# A helical minibinder against an Arm DNA-binding domain protein

Let's begin with the starting design, a binder of 64 residues in four helices. It lies across a mostly helical surface of its target, an Arm DNA-binding domain-containing protein from Gammaproteobacteria.

The target: MQTKFRFTNAAIKALPAQQREAGATELEFSDTEVIGLKLLSGKSQGSKRFLLRYTLQGKKRSIALGRFGDIDVSQARTIAHKYKAMLAEGIDPVAERDSYKTEPTLSEFFWQTFLPHLKTIGKRSINSDIQRFKHNIEPRFGAMRYRQLKAMDVLQLQSEMVHPNNPQQTAYAPSTANRVLAQLKTMGSYAVRWGILDTNEAAKIKLLKKDNARTSF

The starting binder: SAEAALFAFADRLPSRDAYPFIRFWRWLREDGPGAGRDDDESRRELRNMSPEEAFKIFRALMRA

Here is the predicted structure of the unmutated complex.
């Protein structure tokens, strides 16, 4: 029986059940079109699955792509190509897939998700959001896991912006601090919507009041 | 646009799937170096893929 052939949905579907051998765990078939793409066939019905075998740093590794029936040959090849491109960059596909399950840092959320979303809704002043994040948010909170950001941290940022502890720093105007807080509130709302946060901690902090009569010196 | 459709679809997902799927979908559509002419059909398929179809692939991958 030929174990290396050009995969087609029909050929994989037609792989005969009589090819099962007593004691064998799975039969492995190789695609001739995408090097490293395998089909593993075990017991009959629902036992056909796609796998990508690869070598990284001299070690043989594999990553599951899904069952035949849940995905087809074209979809399996598409994912295999994406993973092979990562391997050409020296990136392990398993590590990348597992990273989707990791809680994001604030920087990861902003650059990889929030900013792309702002672009889709056509927000006009996206550059202002970028500069605010880079200068006022990211240095303090960017490396934190987003779930670890608490209302007290946000309050401390607000206070330090308008009443800096370092006398060499120029205090920000209340309106500038309010724009930073508003951005954190908006980010938090989307993070709750998308399941990153249980609670929008920034929403607990009030904007600074504007008192023209009292602050007109 | 395809990204607008992504975020609209993600808003209808269970919360636990939304963020991971947004990252997966954006990765899936991202062109990488070395993705040359040998995968032109795959790249066309990705450009035309709906968020619903991509979510089926996502679920298959996360189940495996």

At one end, the binder's Phe7, Ala18, Tyr19 and Ile22 gather around the target's Trp194. In the middle, the binder's Trp27 rests against the target's Lys82, Tyr83 and Met86. At the other end, helices 3 and 4 cover the target's Thr78 and Ile79.

Every structure and outcome here is a computer prediction, and none has been measured. We compare each candidate with the reference, meaning the best design so far.

## The loop after helix 2

With serine in place of the binder's Gly32, the predicted interaction keeps the strength of the reference. Glycine has no steady contact, and serine only grazes the target's Lys82 and Ala85, while the binder's Pro33 slips off the target's Glu89. We keep glycine.

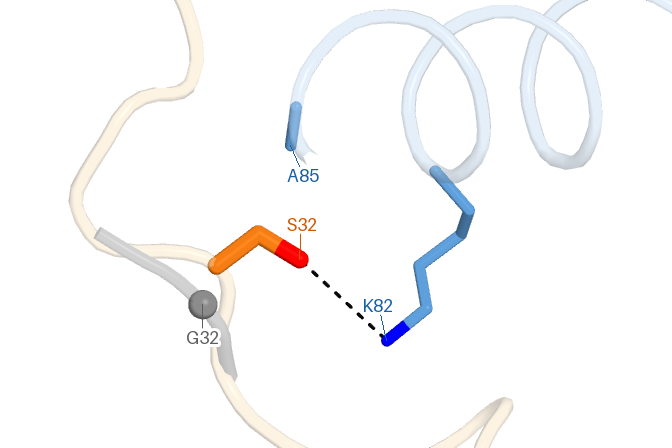
Serine in place of Gly32, with the old side chain gray, the new one orange, and the target's Lys82 and Ala85 blue. These views use one predicted model apiece and draw its polar contacts as dashes; the text follows the consensus of the predictions, so the two can differ.

Further along the loop, we put serine in place of Ala35, and the computed outcome is no real change. Neither residue holds a steady contact, so the added hydroxyl apparently finds no partner on the target. Alanine stays.

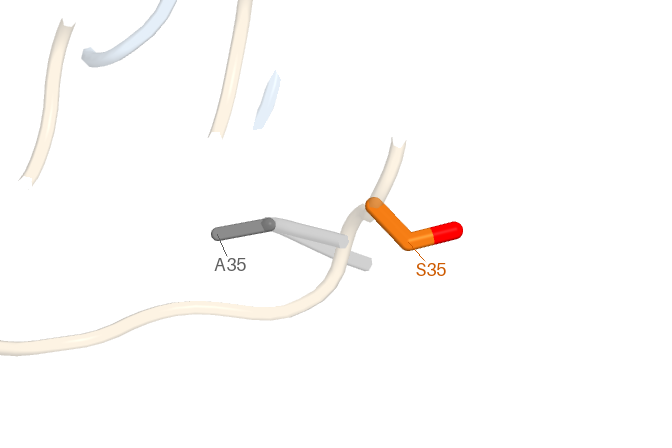
Serine in place of Ala35, with the old binder laid onto the new pose and no target residue close enough to draw.

## Helices 2 and 3

If we introduce isoleucine in place of Leu46, in helix 3, binding is predicted to improve. Both side chains pack against the target's Thr78, but two hydrogen bonds appear elsewhere, from the binder's Arg23 to the target's Ser99 and from the binder's Glu45 to Thr78. Isoleucine branches closer to the backbone, which may seat the helix a little differently. This candidate becomes the reference.

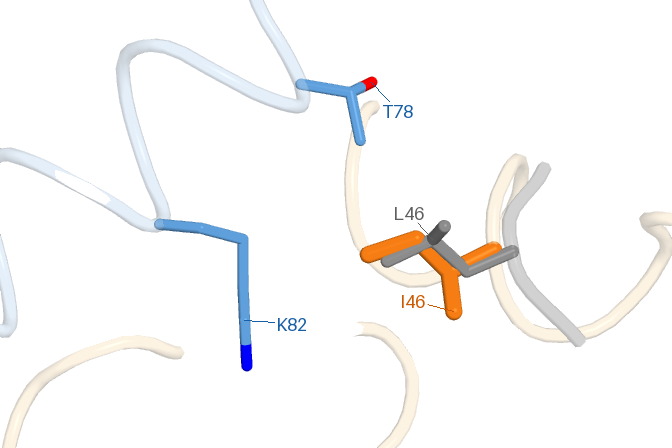
Isoleucine in place of Leu46, with the target's Thr78 and Lys82.

With tryptophan in place of Tyr19 and glycine in place of Glu41, modelled binding is far worse than the reference's. Tyr19 ordinarily fits among the target's Pro104, Thr113, Trp194 and Ile196, with a backbone hydrogen bond to Trp194, while Glu41 has no steady contact. The candidate cannot be placed reliably, so we have no new contacts to read. A larger ring may not fit, or glycine may loosen helix 3. We take neither substitution.

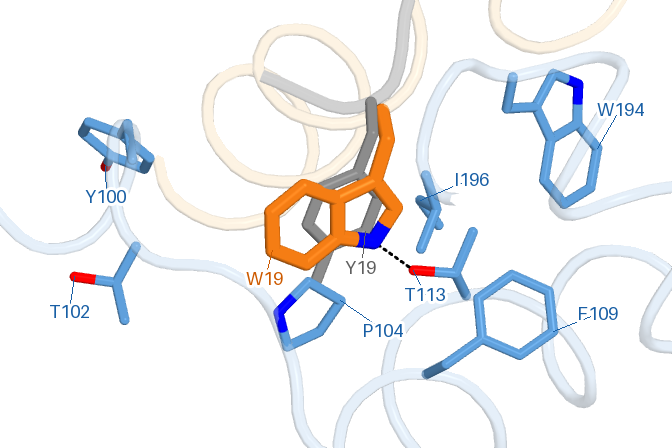
Tryptophan in place of Tyr19, with target residues including Pro104, Thr113, Trp194 and Ile196.

Glutamine in place of Arg26, in helix 2, is expected to leave the complex about as stable as before. It preserves the hydrogen bond to the backbone of the target's Gln112 but gives up packing on Pro116, and the binder's Arg23 lets go of the target's Ser99 and Tyr100. The positive charge seems dispensable, but we gain nothing and keep arginine.

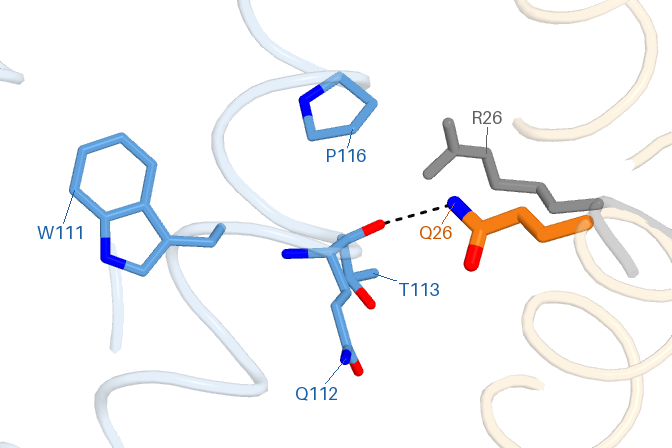
Glutamine in place of Arg26, with the target's Trp111, Gln112, Thr113 and Pro116.

The candidate with lysine in place of Ile22 and arginine in place of Glu45 loses predicted strength against the reference. Isoleucine packs on the target's Thr113 and Trp194, whereas lysine merely brushes Asp198. Arginine leans on the target's Ser74 without glutamate's hydrogen bonds to Ser74 and Thr78. The binder's Phe7 also leaves the target's Pro116, His117 and Thr120. A charge in a hydrophobic cluster is a plausible cause, though this pair cannot isolate it. The reference stands.

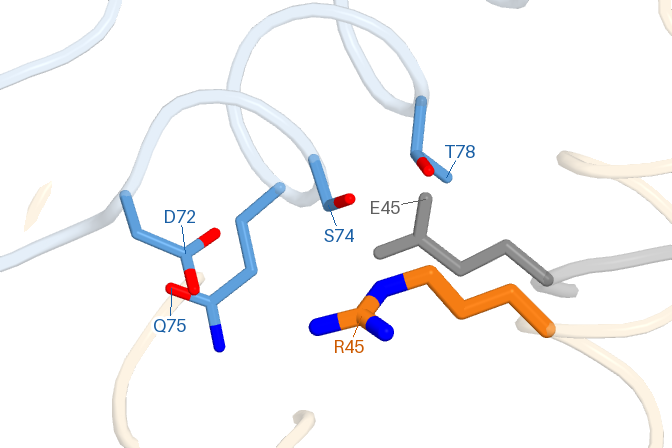
Arginine in place of Glu45, with the target's Asp72, Ser74, Gln75 and Thr78.

Now we put serine in place of Glu41 and histidine in place of Ser42, and computed binding is essentially unchanged. Position 41 still has no steady partner. Where Ser42 packs only on the target's Thr78, histidine also reaches Arg77 and His81, hydrogen bonding to Thr78 and His81. But the binder's Asp39 loses His81, and its Phe24 loses the target's Ile79, so the gains and losses may cancel. We leave both substitutions behind.

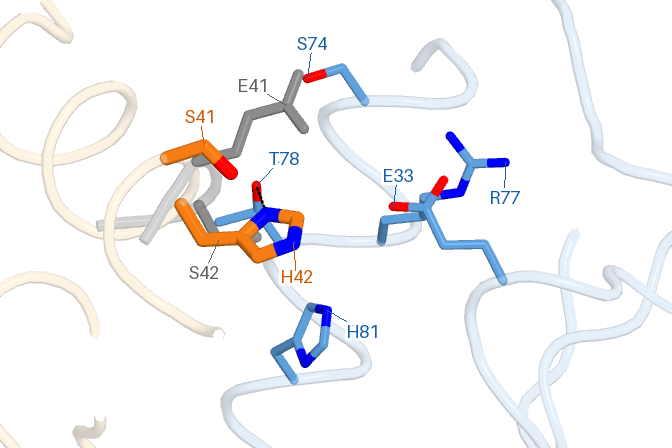
Histidine in place of Ser42 and serine in place of Glu41, with target residues including Arg77, Thr78 and His81.

## Helix 1 and the loop

If we introduce methionine in place of Glu3 and asparagine in place of Phe7, the prediction is impaired binding. Methionine packs on the target's Thr120, which glutamate only skims. Phenylalanine covers the target's Pro116, His117, Thr120 and Trp194, while asparagine just grazes Arg193. The binder's Asp11, Tyr19 and Ile22 each lose a contact too. Removing the ring probably loosens this cluster, although the two substitutions come together. Neither is kept.

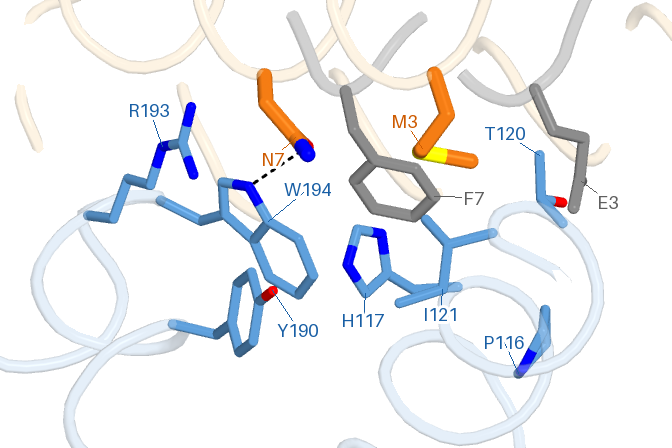
Asparagine in place of Phe7 and methionine in place of Glu3, with target residues including Pro116, His117, Thr120 and Trp194.

With isoleucine in place of Pro33, modelled binding is on par with the reference. Both pack against the target's Glu89, which suggests that this loop contact does not depend on proline's rigid ring. Proline stays.

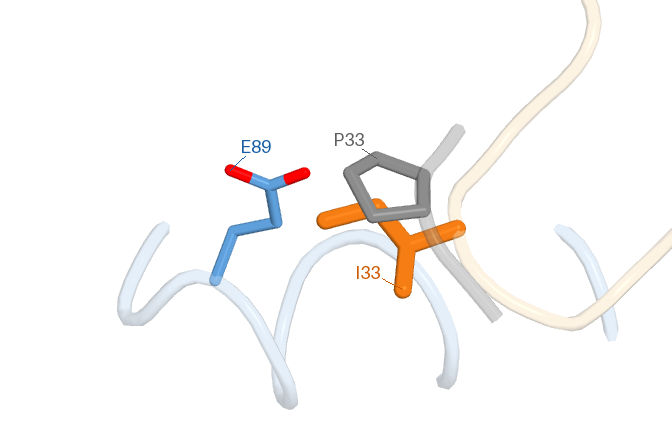
Isoleucine in place of Pro33, with the target's Glu89.

Glutamate in place of Asp11, together with asparagine in place of Asp39, leaves the complex's predicted stability much the same. The longer acid at 11 retains the salt bridge to the target's Arg193 and the hydrogen bond to Trp194. The neutral amide at 39 still packs on the target's His81. With the contacts preserved and no gain, we keep both aspartates.

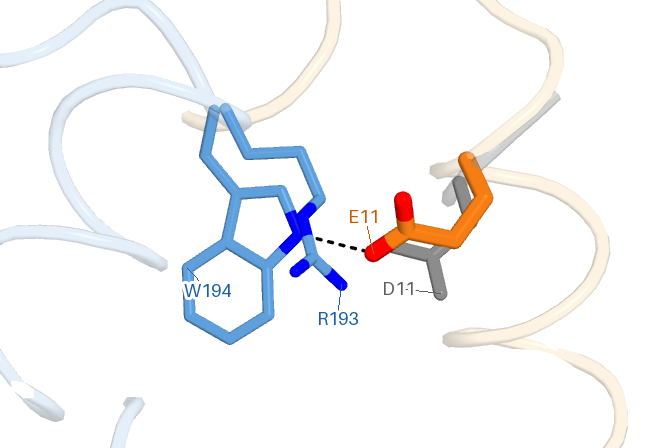
Glutamate in place of Asp11, with the target's Arg193 and Trp194.

## Across the middle of the interface

With valine in place of Ile22 and leucine in place of Ala35, the modelled interaction is weaker than the reference's. Valine, one carbon shorter, loses the target's Trp194 and hardly reaches Thr113. Leucine firms up alanine's glancing contact with the target's Ala85, and the binder's Tyr19 picks up the target's Phe109. Both candidates that replace Ile22 lose its packing and decline, which points to this position, though each carries a second substitution. The reference stands.

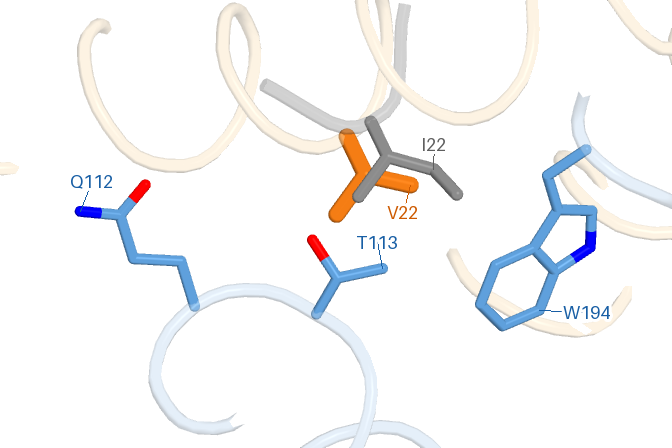
Valine in place of Ile22, with the target's Gln112, Thr113 and Trp194.

Back in helix 3, we put leucine in place of Ser42, with no appreciable change in predicted binding. Leucine keeps the target's Thr78 and adds His81, which the binder's Asp39 gives up, while the binder's Glu3 settles on the target's Thr120. As with histidine, a larger residue here seems to take over a neighbor's contact. We keep serine.

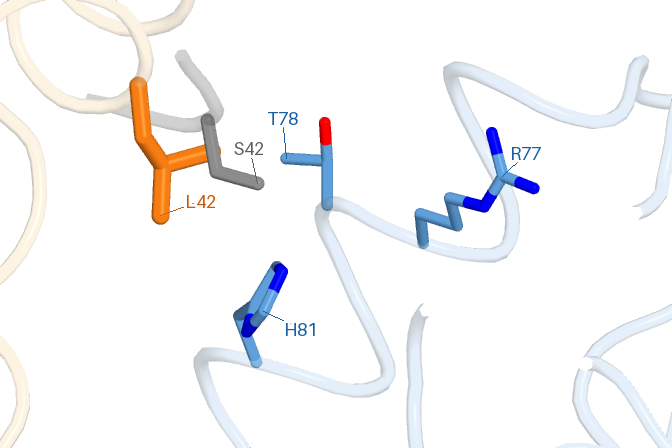
Leucine in place of Ser42, with the target's Arg77, Thr78 and His81.

If we introduce serine in place of Glu30 and arginine in place of Glu45, binding is expected to improve. Loop position 30 keeps its backbone hydrogen bond to the target's Lys82. Position 45 exchanges its hydrogen bonds to the target's Ser74 and Thr78 for faint contact, and the binder's Phe24 loses the target's Ile79. These contacts do not explain the gain, and we cannot credit either substitution alone. Arg45 is evidently tolerable, which adds to our suspicion of Lys22 earlier. This candidate becomes the reference.

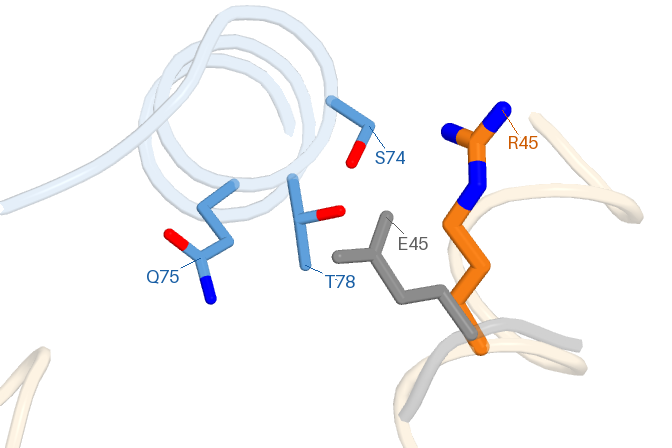
Arginine in place of Glu45, with the target's Ser74, Gln75 and Thr78.

## Helix 4 and the loop

With leucine in place of Pro33 and tyrosine in place of Phe58, computed binding is level with the new reference. Position 33 moves from the target's Glu89 to His81 and Lys82, while neither ring at 58, in helix 4, makes steady contact. The binder's Ala4 gains the target's Thr120, and its Ser42 hydrogen bonds to His81. The loop seems able to rest in more than one place. We adopt neither substitution.

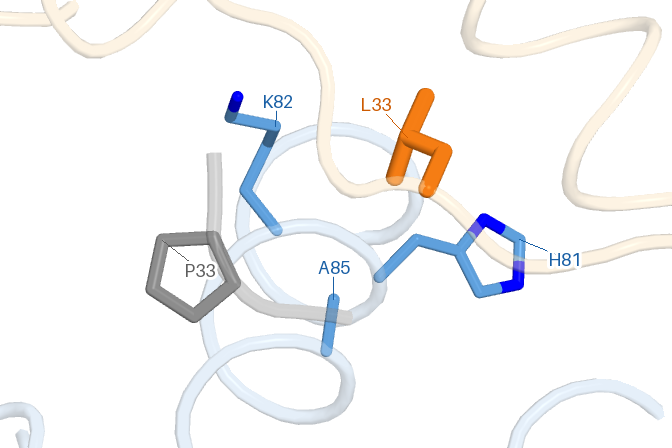
Leucine in place of Pro33, with the old binder laid onto the new pose and the target's His81, Lys82 and Ala85.

Phenylalanine in place of Ile57 is predicted to destabilize the complex greatly. The ring keeps isoleucine's partners, the target's Gln75 and Ile79, and adds Ile71. But the binder's Glu53 loses its hydrogen bond to Gln75, and its Arg63 moves away from the target's Arg67. Separating those like charges ought to help, so perhaps the bulky ring is pushing helix 4 out of position. Isoleucine stays.

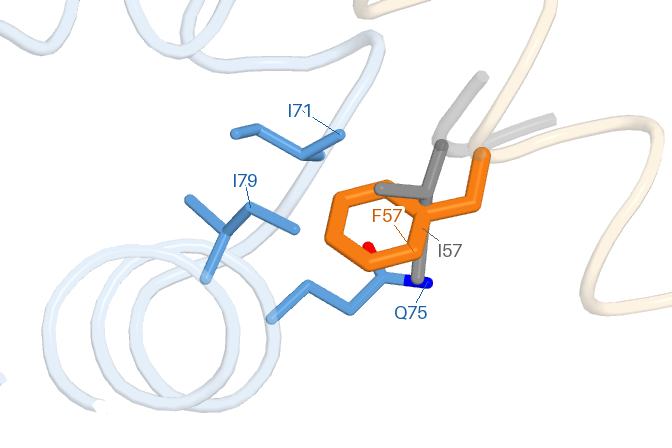
Phenylalanine in place of Ile57, with the target's Ile71, Gln75 and Ile79.

## What this surface asks of a binder

The best design carries Ser30, Arg45 and Ile46. It is predicted to bind far better than the starting design, with a confidently modelled interface.

Its sequence: SAEAALFAFADRLPSRDAYPFIRFWRWLRSDGPGAGRDDDESRRRIRNMSPEEAFKIFRALMRA

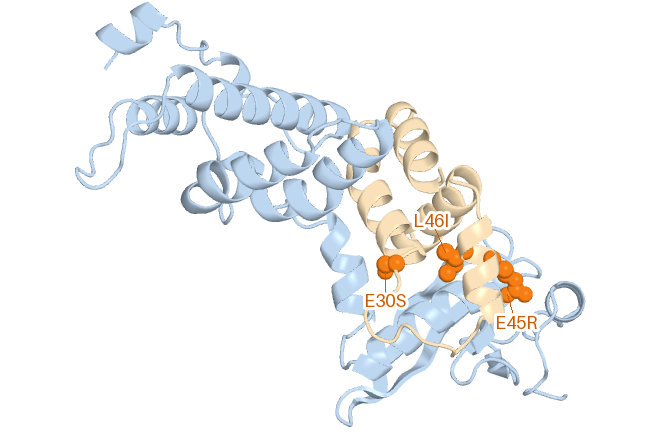
The final complex, with the target pale blue, the binder pale orange, and side chains that differ from the start as orange spheres.

The predictions favor a close hydrophobic fit around the target's Trp194, supplied by the binder's Phe7, Tyr19 and Ile22, with either acid at 11 to meet the target's Arg193. The binder's Trp27, Leu61 and Met62 also pack into the interface, though no candidate tests them. Along the target's Thr78 and Ile79, the predictions favor isoleucine at binder positions 46 and 57, and they favor Ser30 and Arg45 as a pair. Binder positions 26, 32, 33, 39 and 42 accept the alternatives tried, with no net gain.

What the predictions discourage most directly is a bulky ring at binder position 57. With less certainty, because these substitutions come in pairs, they also argue against a small polar residue at 7, a charged or shorter one at 22, and tryptophan at 19 alongside glycine at 41.